# Editing a nanobody against the ribonuclease VapC

Our target was the bacterial ribonuclease VapC: MSYLLDTNVCIKLLNNSNLAVTHRLALQQPGEIYLCTVVQFELYYGAYRSSQIESNLAILKRFFQQFAILHFSEKSAAIAGQIRAQLSALGTPIGPYDLQIAAIALANNLVLVTHNTTEFSRVPNLQIEDWEL

Our starting binder was this nanobody: EVQLVESGGGVVQPGGSLRLSCAASGFTLRYYNMSWVRQAPGKGPEWVSSIWFIGGSTYYADSVKGRFTISRDNSKNTLYLQMNSLRPEDTALYYCARETLREAYERPKSSQGTLVTVSS

Predicted starting complex, target first:
């Protein structure tokens, strides 16, 4: 089973701020874990607004080297557009960056790892795991 | 309480070797990204090497690649730095730290580091 991590999970791993997430990831091989460019964007934003820009960028570059990075592809864009239309019709939209992450997970048949299960559960057919218990 | 105790430093000739140890207590080393950092007299801290809990991946500064090896023994809760082909520019106080995003290299107040002097 292969996994796509959301931004908050990555932050908790990098800061060791949730041992349940850390322990669960320790069971996985690095080849089973994916990141995406939307998550990279959010982590870079965090680094550039921090008091430790150079050090945090170096940490992020090492982190990104460890996993395969998925892009927001044309297939992902089509899936995101369909989901956005469906959720808008129901009056239950999700955030635009979360939508893109969900679409990348669906396009690549990945399980999304997130603690924000309330928002992501709105996405049809998305497999979700919450490693924070 | 979190404690990191470094040892294994000393005076060595250029080309020599030393093995530094970092005994951890108050946390389980296996689940943390760990770094070696050095500080030469009159200079700021310089990252040397990291070992990450995910897959045991290791990373090195360009200045030490091929000469230094980071490792850990989880059963002893101890981090190591094997330093070979030492050069005078490697002279510094070496300390281990937990590596975090916001504070990059967290060193406990009780950590003293271990001094490495490379001189002819």
């Amino acid at each position: 089973m292969s996994y796509l991590l959301d931004t908050n999970v990555c932050i908790k791993l990098l800061n060791n701020s949730n041992l349940a997430v850390t322990h669960r990831l320790a069971l996985q091989q690095p080849g089973e874990i994916y990141l995406c460019t939307v998550v990279q964007f959010e982590l870079y934003y965090g680094a550039y607004r921090s008091s430790q820009i150079e050090s945090n960028l170096a940490i992020l570059k090492r982190f990104f080297q460890q996993f395969a990075i998925l892009h927001f592809s044309e297939k992902s864009a089509a899936i995101a557009g369909q989901i956005r239309a469906q959720l808008s019709a129901l009056g239950t939209p999700i955030g635009p960056y979360d939508l893109q992450i969900a679409a990348i997970a669906l396009a690549n048949n990945l399980v999304l790892v997130t603690h924000n299960t309330t928002e992501f559960s709105r996405v049809p057919n998305l497999q979700i795991e919450d490693w924070e218990l | 309480e979190v404690q990191l105790v470094e040892s294994g430093g000393g005076v060595v000739q250029p080309g020599g070797s030393l093995r530094l140890s970092c005994a951890a207590s108050g946390f389980t080393l296996r689940y943390y990204n760990m770094s070696w950092v050095r500080q030469a007299p009159g200079k700021g801290p310089e990252w040397v090497s990291s070992i990450w809990f995910i897959g045991g991946s290791t990373y090195y500064a360009d200045s030490v690649k091929g000469r230094f090896t980071i490792s850990r023994d989880n059963s002893k809760n101890t981090l190591y730095l094997q330093m070979n082909s030492l050069r005078p520019e490697d002279t510094a106080l070496y300390y281990c730290a937990r590596e975090t995003l916001r504070e990059a290299y967290e060193r406990p107040k009780s950590s003293q580091g271990t001094l490495v002097t490379v001189s002819s």

The site was mostly helical. The target offered hydrophobic side chains such as Leu14, Leu25, Ile59, Phe63 and Phe67, alongside polar ones such as Asn15, Asn56, Arg62 and Gln66. I number each chain sequentially, without an antibody numbering scheme.

Every structure here was modelled, and every verdict on binding was computed from those models, never measured. Each trial edited the best binder so far, which I call the template.

## Tyrosines against the target's helices

Trial 1 was Tyr31Asn, in the first binding loop, CDR1. The tyrosine lay against the target's Thr22, His23 and Ala26, with its backbone hydrogen-bonded to Asn16. Following this edit, the binder was predicted to bind more weakly. No reliable pose emerged, so I can only suggest that asparagine was too small and polar to cover that surface.

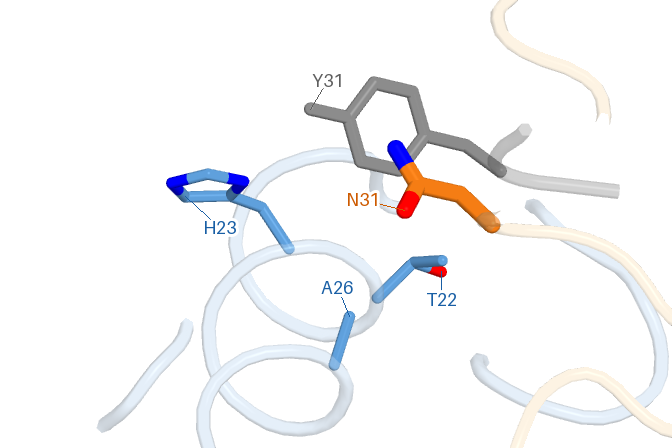
Tyr31Asn beside the target's Thr22, His23 and Ala26, with the old side chain in gray, the new one in orange and target residues in blue. These views use one predicted model apiece and draw its polar contacts as dashes; the discussion ignores those that don't recur across predictions.

Trial 2 was Tyr59Lys, at the edge of CDR2. This tyrosine rested on the target's Arg62 and hydrogen-bonded to both that residue's backbone and Gln66. The variant was computed to be a worse binder than the template. Its placement was uncertain, but a positive charge beside an arginine was plausibly a poor substitute for the ring.

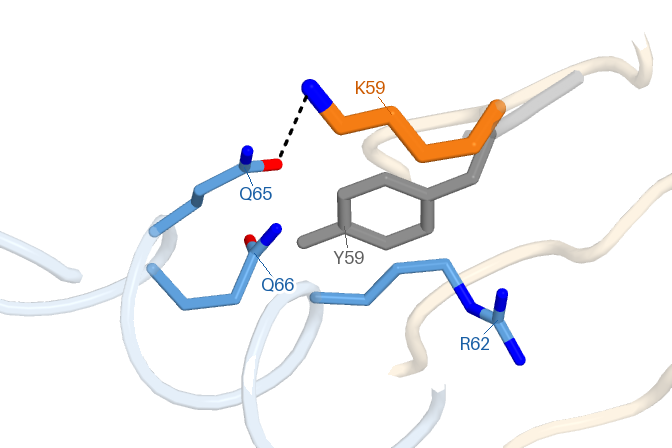
Tyr59Lys beside the target's Arg62, Gln65 and Gln66.

## CDR3 and the target around Ser55

Trial 3 was Ala104Gly, in CDR3, where the alanine only grazed the target's Ser55 and Ile59. Versus the template, this variant was predicted to be much the stronger binder, and it became the new template. The glycine merely brushed the target's Gln52 and Ser55, so contacts did not explain the gain. Perhaps losing the methyl group let the loop sit closer, or adopt a backbone shape that glycine tolerates best.

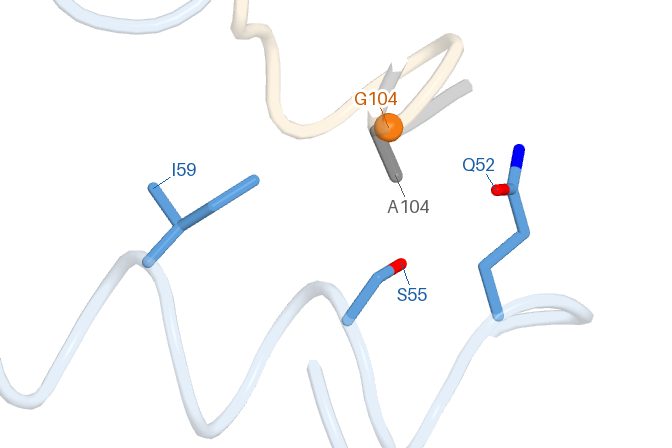
Ala104Gly near the target's Gln52, Ser55 and Ile59.

Trial 4 combined Glu103Asp with Gly104Leu. The glutamate's backbone had hydrogen-bonded to the target's Gln52, next to the glycine's light contacts. Following these edits, modelled binding was far weaker. The binder had no dependable pose. Leucine may have crowded the loop, though the shorter acid could also have contributed.

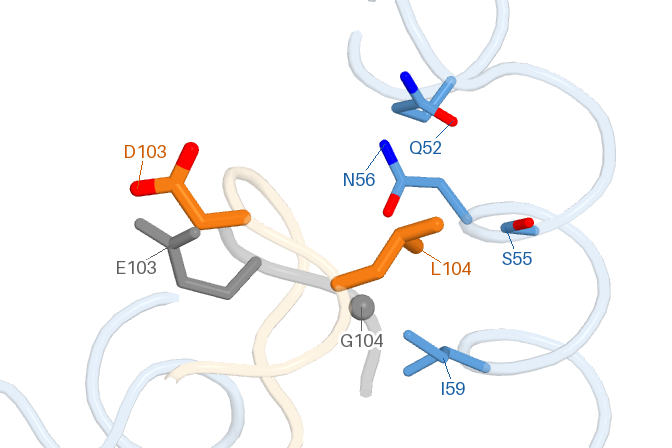
Glu103Asp and Gly104Leu near the target's Gln52, Ser55, Asn56 and Ile59.

Trial 5 paired Gly104Ser with Phe53Gly in CDR2, where the phenylalanine touched the target's Leu13, Thr22 and Ala26. The pair gave a far worse predicted binder than the template. Ser104 hydrogen-bonded to the target's Ser55, but Gly53 made no lasting contact, and the binder's Ile54 came off the target's Phe67. Lost hydrophobic packing, a less flexible CDR3, or both could have been responsible.

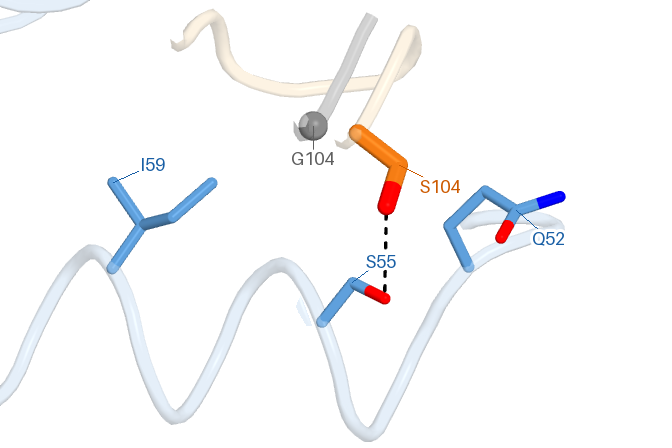
Gly104Ser near the target's Gln52, Ser55 and Ile59.

Trial 6 was Arg102Gly. The arginine leaned on the target's Asn15, and its backbone hydrogen-bonded to Asn15 and Gln52. Versus the template, this variant was expected to be the weaker binder. The glycine's backbone bonded to the target's Asn56 instead, while the binder's Phe53, Tyr59 and Leu101 picked up contacts. Those gains apparently could not offset the lost interactions or a looser loop.

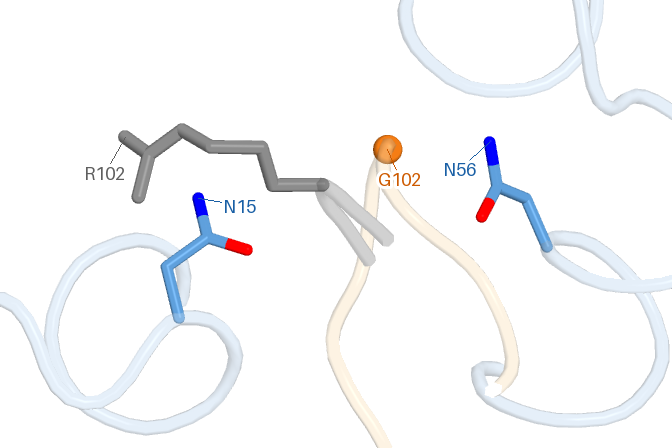
Arg102Gly near the target's Asn15 and Asn56.

## CDR2 and the target around Gln66

Trial 7 was Ile54Phe. The isoleucine sat among the target's Leu25, Pro30 and Phe67, with a backbone hydrogen bond to Gln66. Following this edit, the binder was predicted to bind about as strongly as before, so the template kept isoleucine. The ring additionally reached the target's Gln28, Gln29 and Ile33, but the hydrogen bond disappeared, and the two effects may have cancelled.

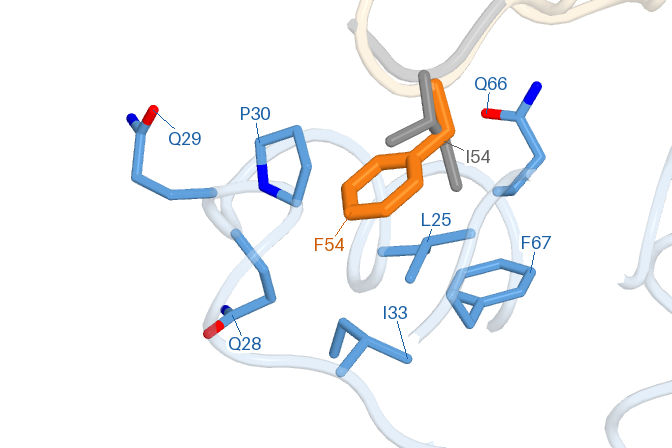
Ile54Phe among the target's Leu25, Gln28, Gln29, Pro30, Ile33, Gln66 and Phe67.

Trial 8 was Tyr59His, replacing the ring that engaged the target's Arg62 and Gln66. The variant was computed to be a worse binder than the template. Histidine kept the packing on Arg62 and the hydrogen bond to Gln66, but missed the Arg62 backbone, probably because it lacked the reach of tyrosine's hydroxyl.

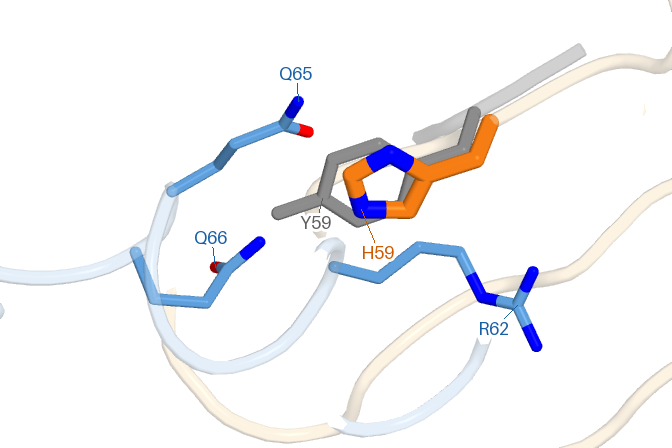
Tyr59His beside the target's Arg62, Gln65 and Gln66.

## The polar edge around the target's Asn15 and Asn56

Trial 9 was Gly104Asp, at the glycine skimming the target's Gln52 and Ser55. Versus the template, the variant was predicted to be by far the weaker binder. No trustworthy pose was found. Taken with the alanine, leucine and serine variants, this suggested that the position had little tolerance for a side chain.

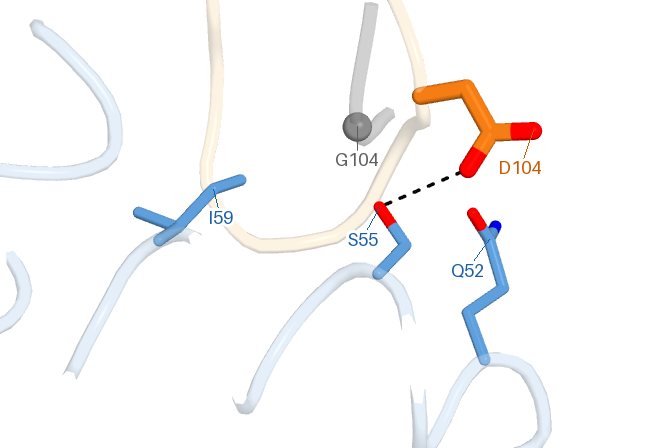
Gly104Asp near the target's Gln52, Ser55 and Ile59.

Trial 10 combined Tyr32Thr and Arg102Glu. The tyrosine had touched the target's Asn16, and the arginine its Asn15 and Gln52. Following these edits, the binder was predicted to bind more strongly, and both entered the template. Thr32 hydrogen-bonded to the target's Asn16 and the Glu102 backbone to its Asn56. The binder's Phe53 also reached the target's Leu25, while the binder's Tyr105 lost a hydrogen bond to Arg62. Glycine at 102 had made the same backbone bond, so I suspect the new side chains mattered, though neither was tested alone.

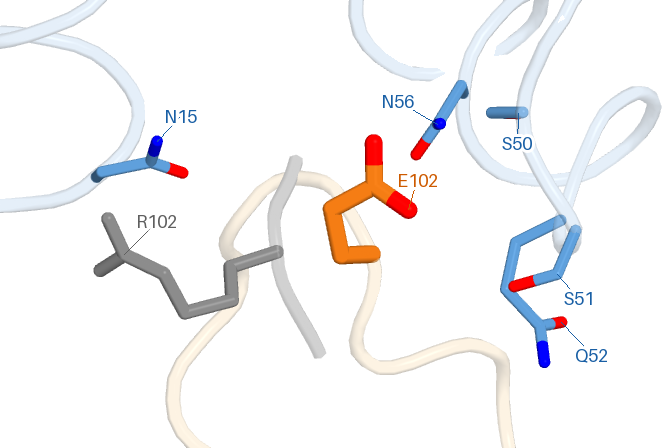
Arg102Glu near the target's Asn15, Ser50, Ser51, Gln52 and Asn56.

Trial 11 joined Leu101Ile with Glu102Asn. The leucine nestled against the target's Leu14, Asn56 and Ile59, with a backbone bond to Asn15, while the glutamate's backbone held Asn56. The result was a worse predicted binder than the template. Ile101 traded packing on Asn56 for a backbone bond to it, and Asn102 turned to Asn15. Isoleucine's earlier branching may have fitted less well, or the lost charge may have mattered.

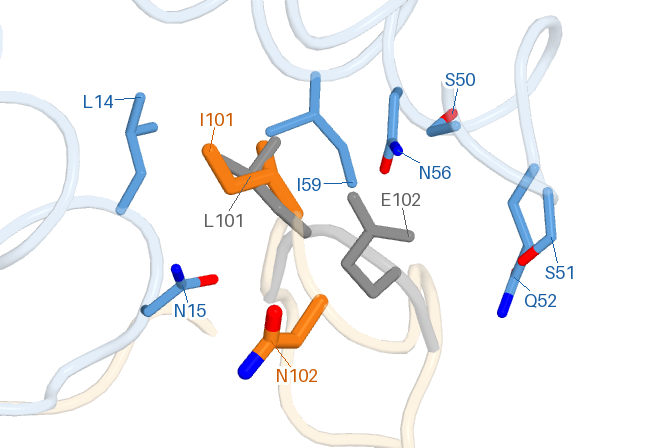
Leu101Ile and Glu102Asn near the target's Leu14, Asn15, Ser51, Asn56 and Ile59.

## The surface facing CDR1 and CDR2

Trial 12 tried Ile54Phe on the current template, where the isoleucine touched only the target's Leu25 and Phe67. Versus the template, the variant was expected to be the stronger binder, and it was carried forward. The ring added the target's Gln29, Pro30 and Ile33, and its backbone bonded to Gln66, which lost its bond to the binder's Tyr59. In trial 7 the same edit had cost a backbone bond, and here it gained one, which may explain the different outcomes.

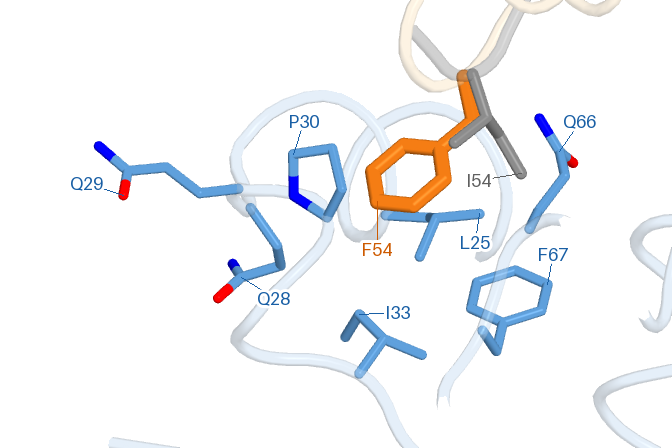
Ile54Phe among the target's Leu25, Gln29, Pro30, Ile33, Gln66 and Phe67.

Trial 13 combined Ser57Tyr and Tyr59Leu. The serine hydrogen-bonded to the target's Gln66, and the tyrosine still held Arg62. Following these edits, computed binding was much weaker. Tyr57 lay against the target's Pro30 and Gln66, and Leu59 against Arg62, but neither made a hydrogen bond. The binder's Phe54 and Glu102 lost backbone bonds too. Packing alone seemed unable to replace that polar network.

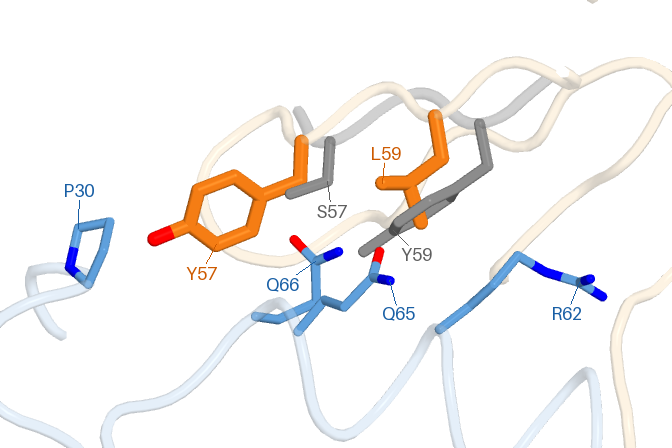
Ser57Tyr and Tyr59Leu beside the target's Pro30, Arg62, Gln65 and Gln66.

Trial 14 was Tyr59Pro, again at the partner of the target's Arg62. The variant was modelled as a far worse binder than the template. Proline touched Arg62 without bonding to its backbone, and the binder's Phe54 lost its bond to Gln66. Having no backbone amide hydrogen, proline may also have disturbed the binder's strand.

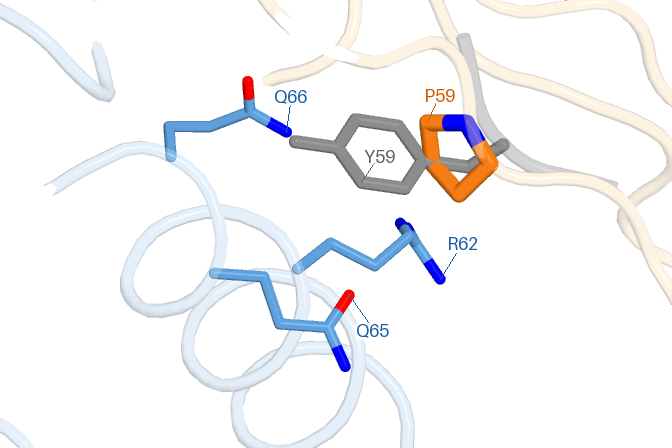
Tyr59Pro beside the target's Arg62, Gln65 and Gln66.

Trial 15 was Tyr59Asn, putting a small polar residue at that same Arg62 contact. Versus the template, this was predicted to be the weaker binder. Asparagine still touched the arginine, but the same hydrogen bonds vanished as with proline. As with histidine, polarity without tyrosine's length appeared insufficient.

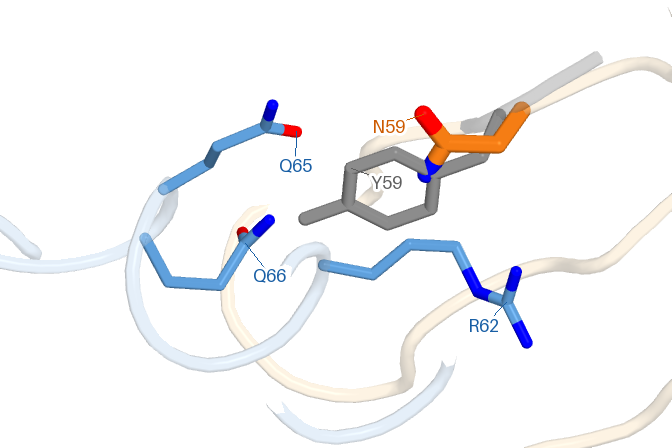
Tyr59Asn beside the target's Arg62, Gln65 and Gln66.

Trial 16 paired Tyr31Leu with Thr32Tyr. Tyr31 covered the target's Thr22, His23 and Ala26, while Thr32 by now scarcely met Asn16. Following these edits, the binder was expected to bind more weakly. Both new residues contacted the target's Asn16, but leucine missed Ala26, and the backbone bonds from the binder's Phe54 to Gln66 and Glu102 to Asn56 were lost. Losing the ring at 31 would fit trial 1, although the edit at 32 could have shared the blame.

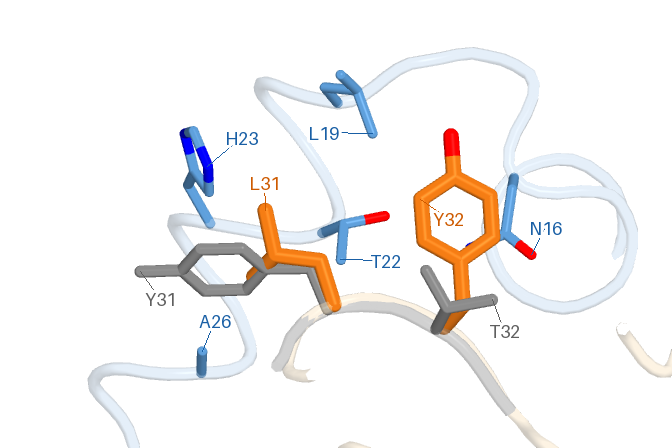
Tyr31Leu and Thr32Tyr near the target's Asn16, Leu19, Thr22, His23 and Ala26.

Trial 17 combined Phe53Ser and Phe54Ser. Between them, the rings covered the target's Thr22, Leu25, Gln29, Pro30, Ile33 and Phe67. The variant was predicted to be a much worse binder than the template. It could not be placed with confidence, plausibly because small polar serines offered little to this largely hydrophobic patch.

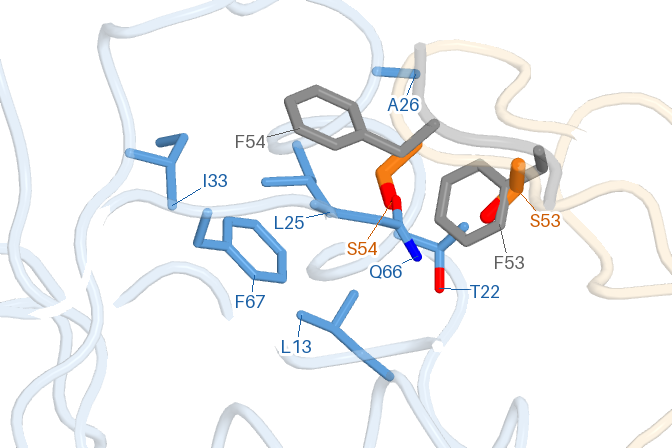
Phe53Ser and Phe54Ser near the target's Leu13, Thr22, Leu25, Ile33 and Phe67.

## The whole interface

The best design came from trial 12. It carried Tyr32Thr, Ile54Phe, Arg102Glu and Ala104Gly, had a confidently modelled interface, and was predicted to bind far more strongly than the start.

Its sequence was: EVQLVESGGGVVQPGGSLRLSCAASGFTLRYTNMSWVRQAPGKGPEWVSSIWFFGGSTYYADSVKGRFTISRDNSKNTLYLQMNSLRPEDTALYYCARETLEEGYERPKSSQGTLVTVSS

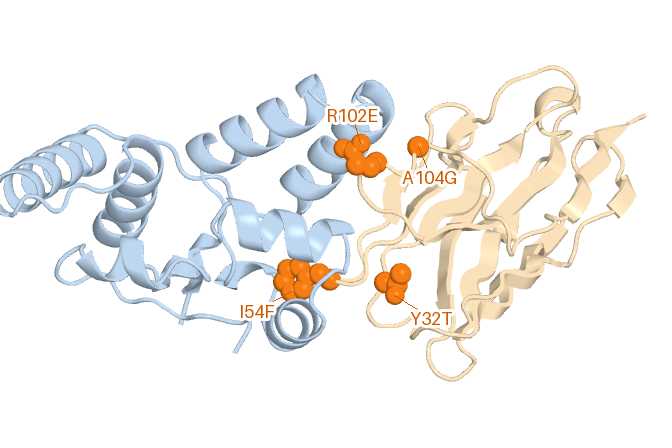
The final complex, with the target in pale blue, the binder in pale orange and the side chains that differ from the start as orange spheres.

So what did this target want? The predictions favored aromatic binder residues at 31, 53 and 54, covering the target from Thr22 to Ile33 and across to Phe67. They favored tyrosine at 59, long enough to bond to the backbone of the target's Arg62, with the binder's Ser57 holding Gln66. In CDR3 they favored leucine at 101 and, most clearly, glycine at 104. Glutamate at 102, finally bonded to the target's Ser51 and Asn56, was supported only together with threonine at 32.

Some of the interface was never edited: the binder's Trp47 rested on the target's Arg62, its Trp52 on Leu14, Phe63 and Gln66, and its Glu99 formed a salt bridge with Arg62. Among the edits tried, the predictions argued against a side chain at 104, against replacing Tyr59, and against shrinking the aromatic residues.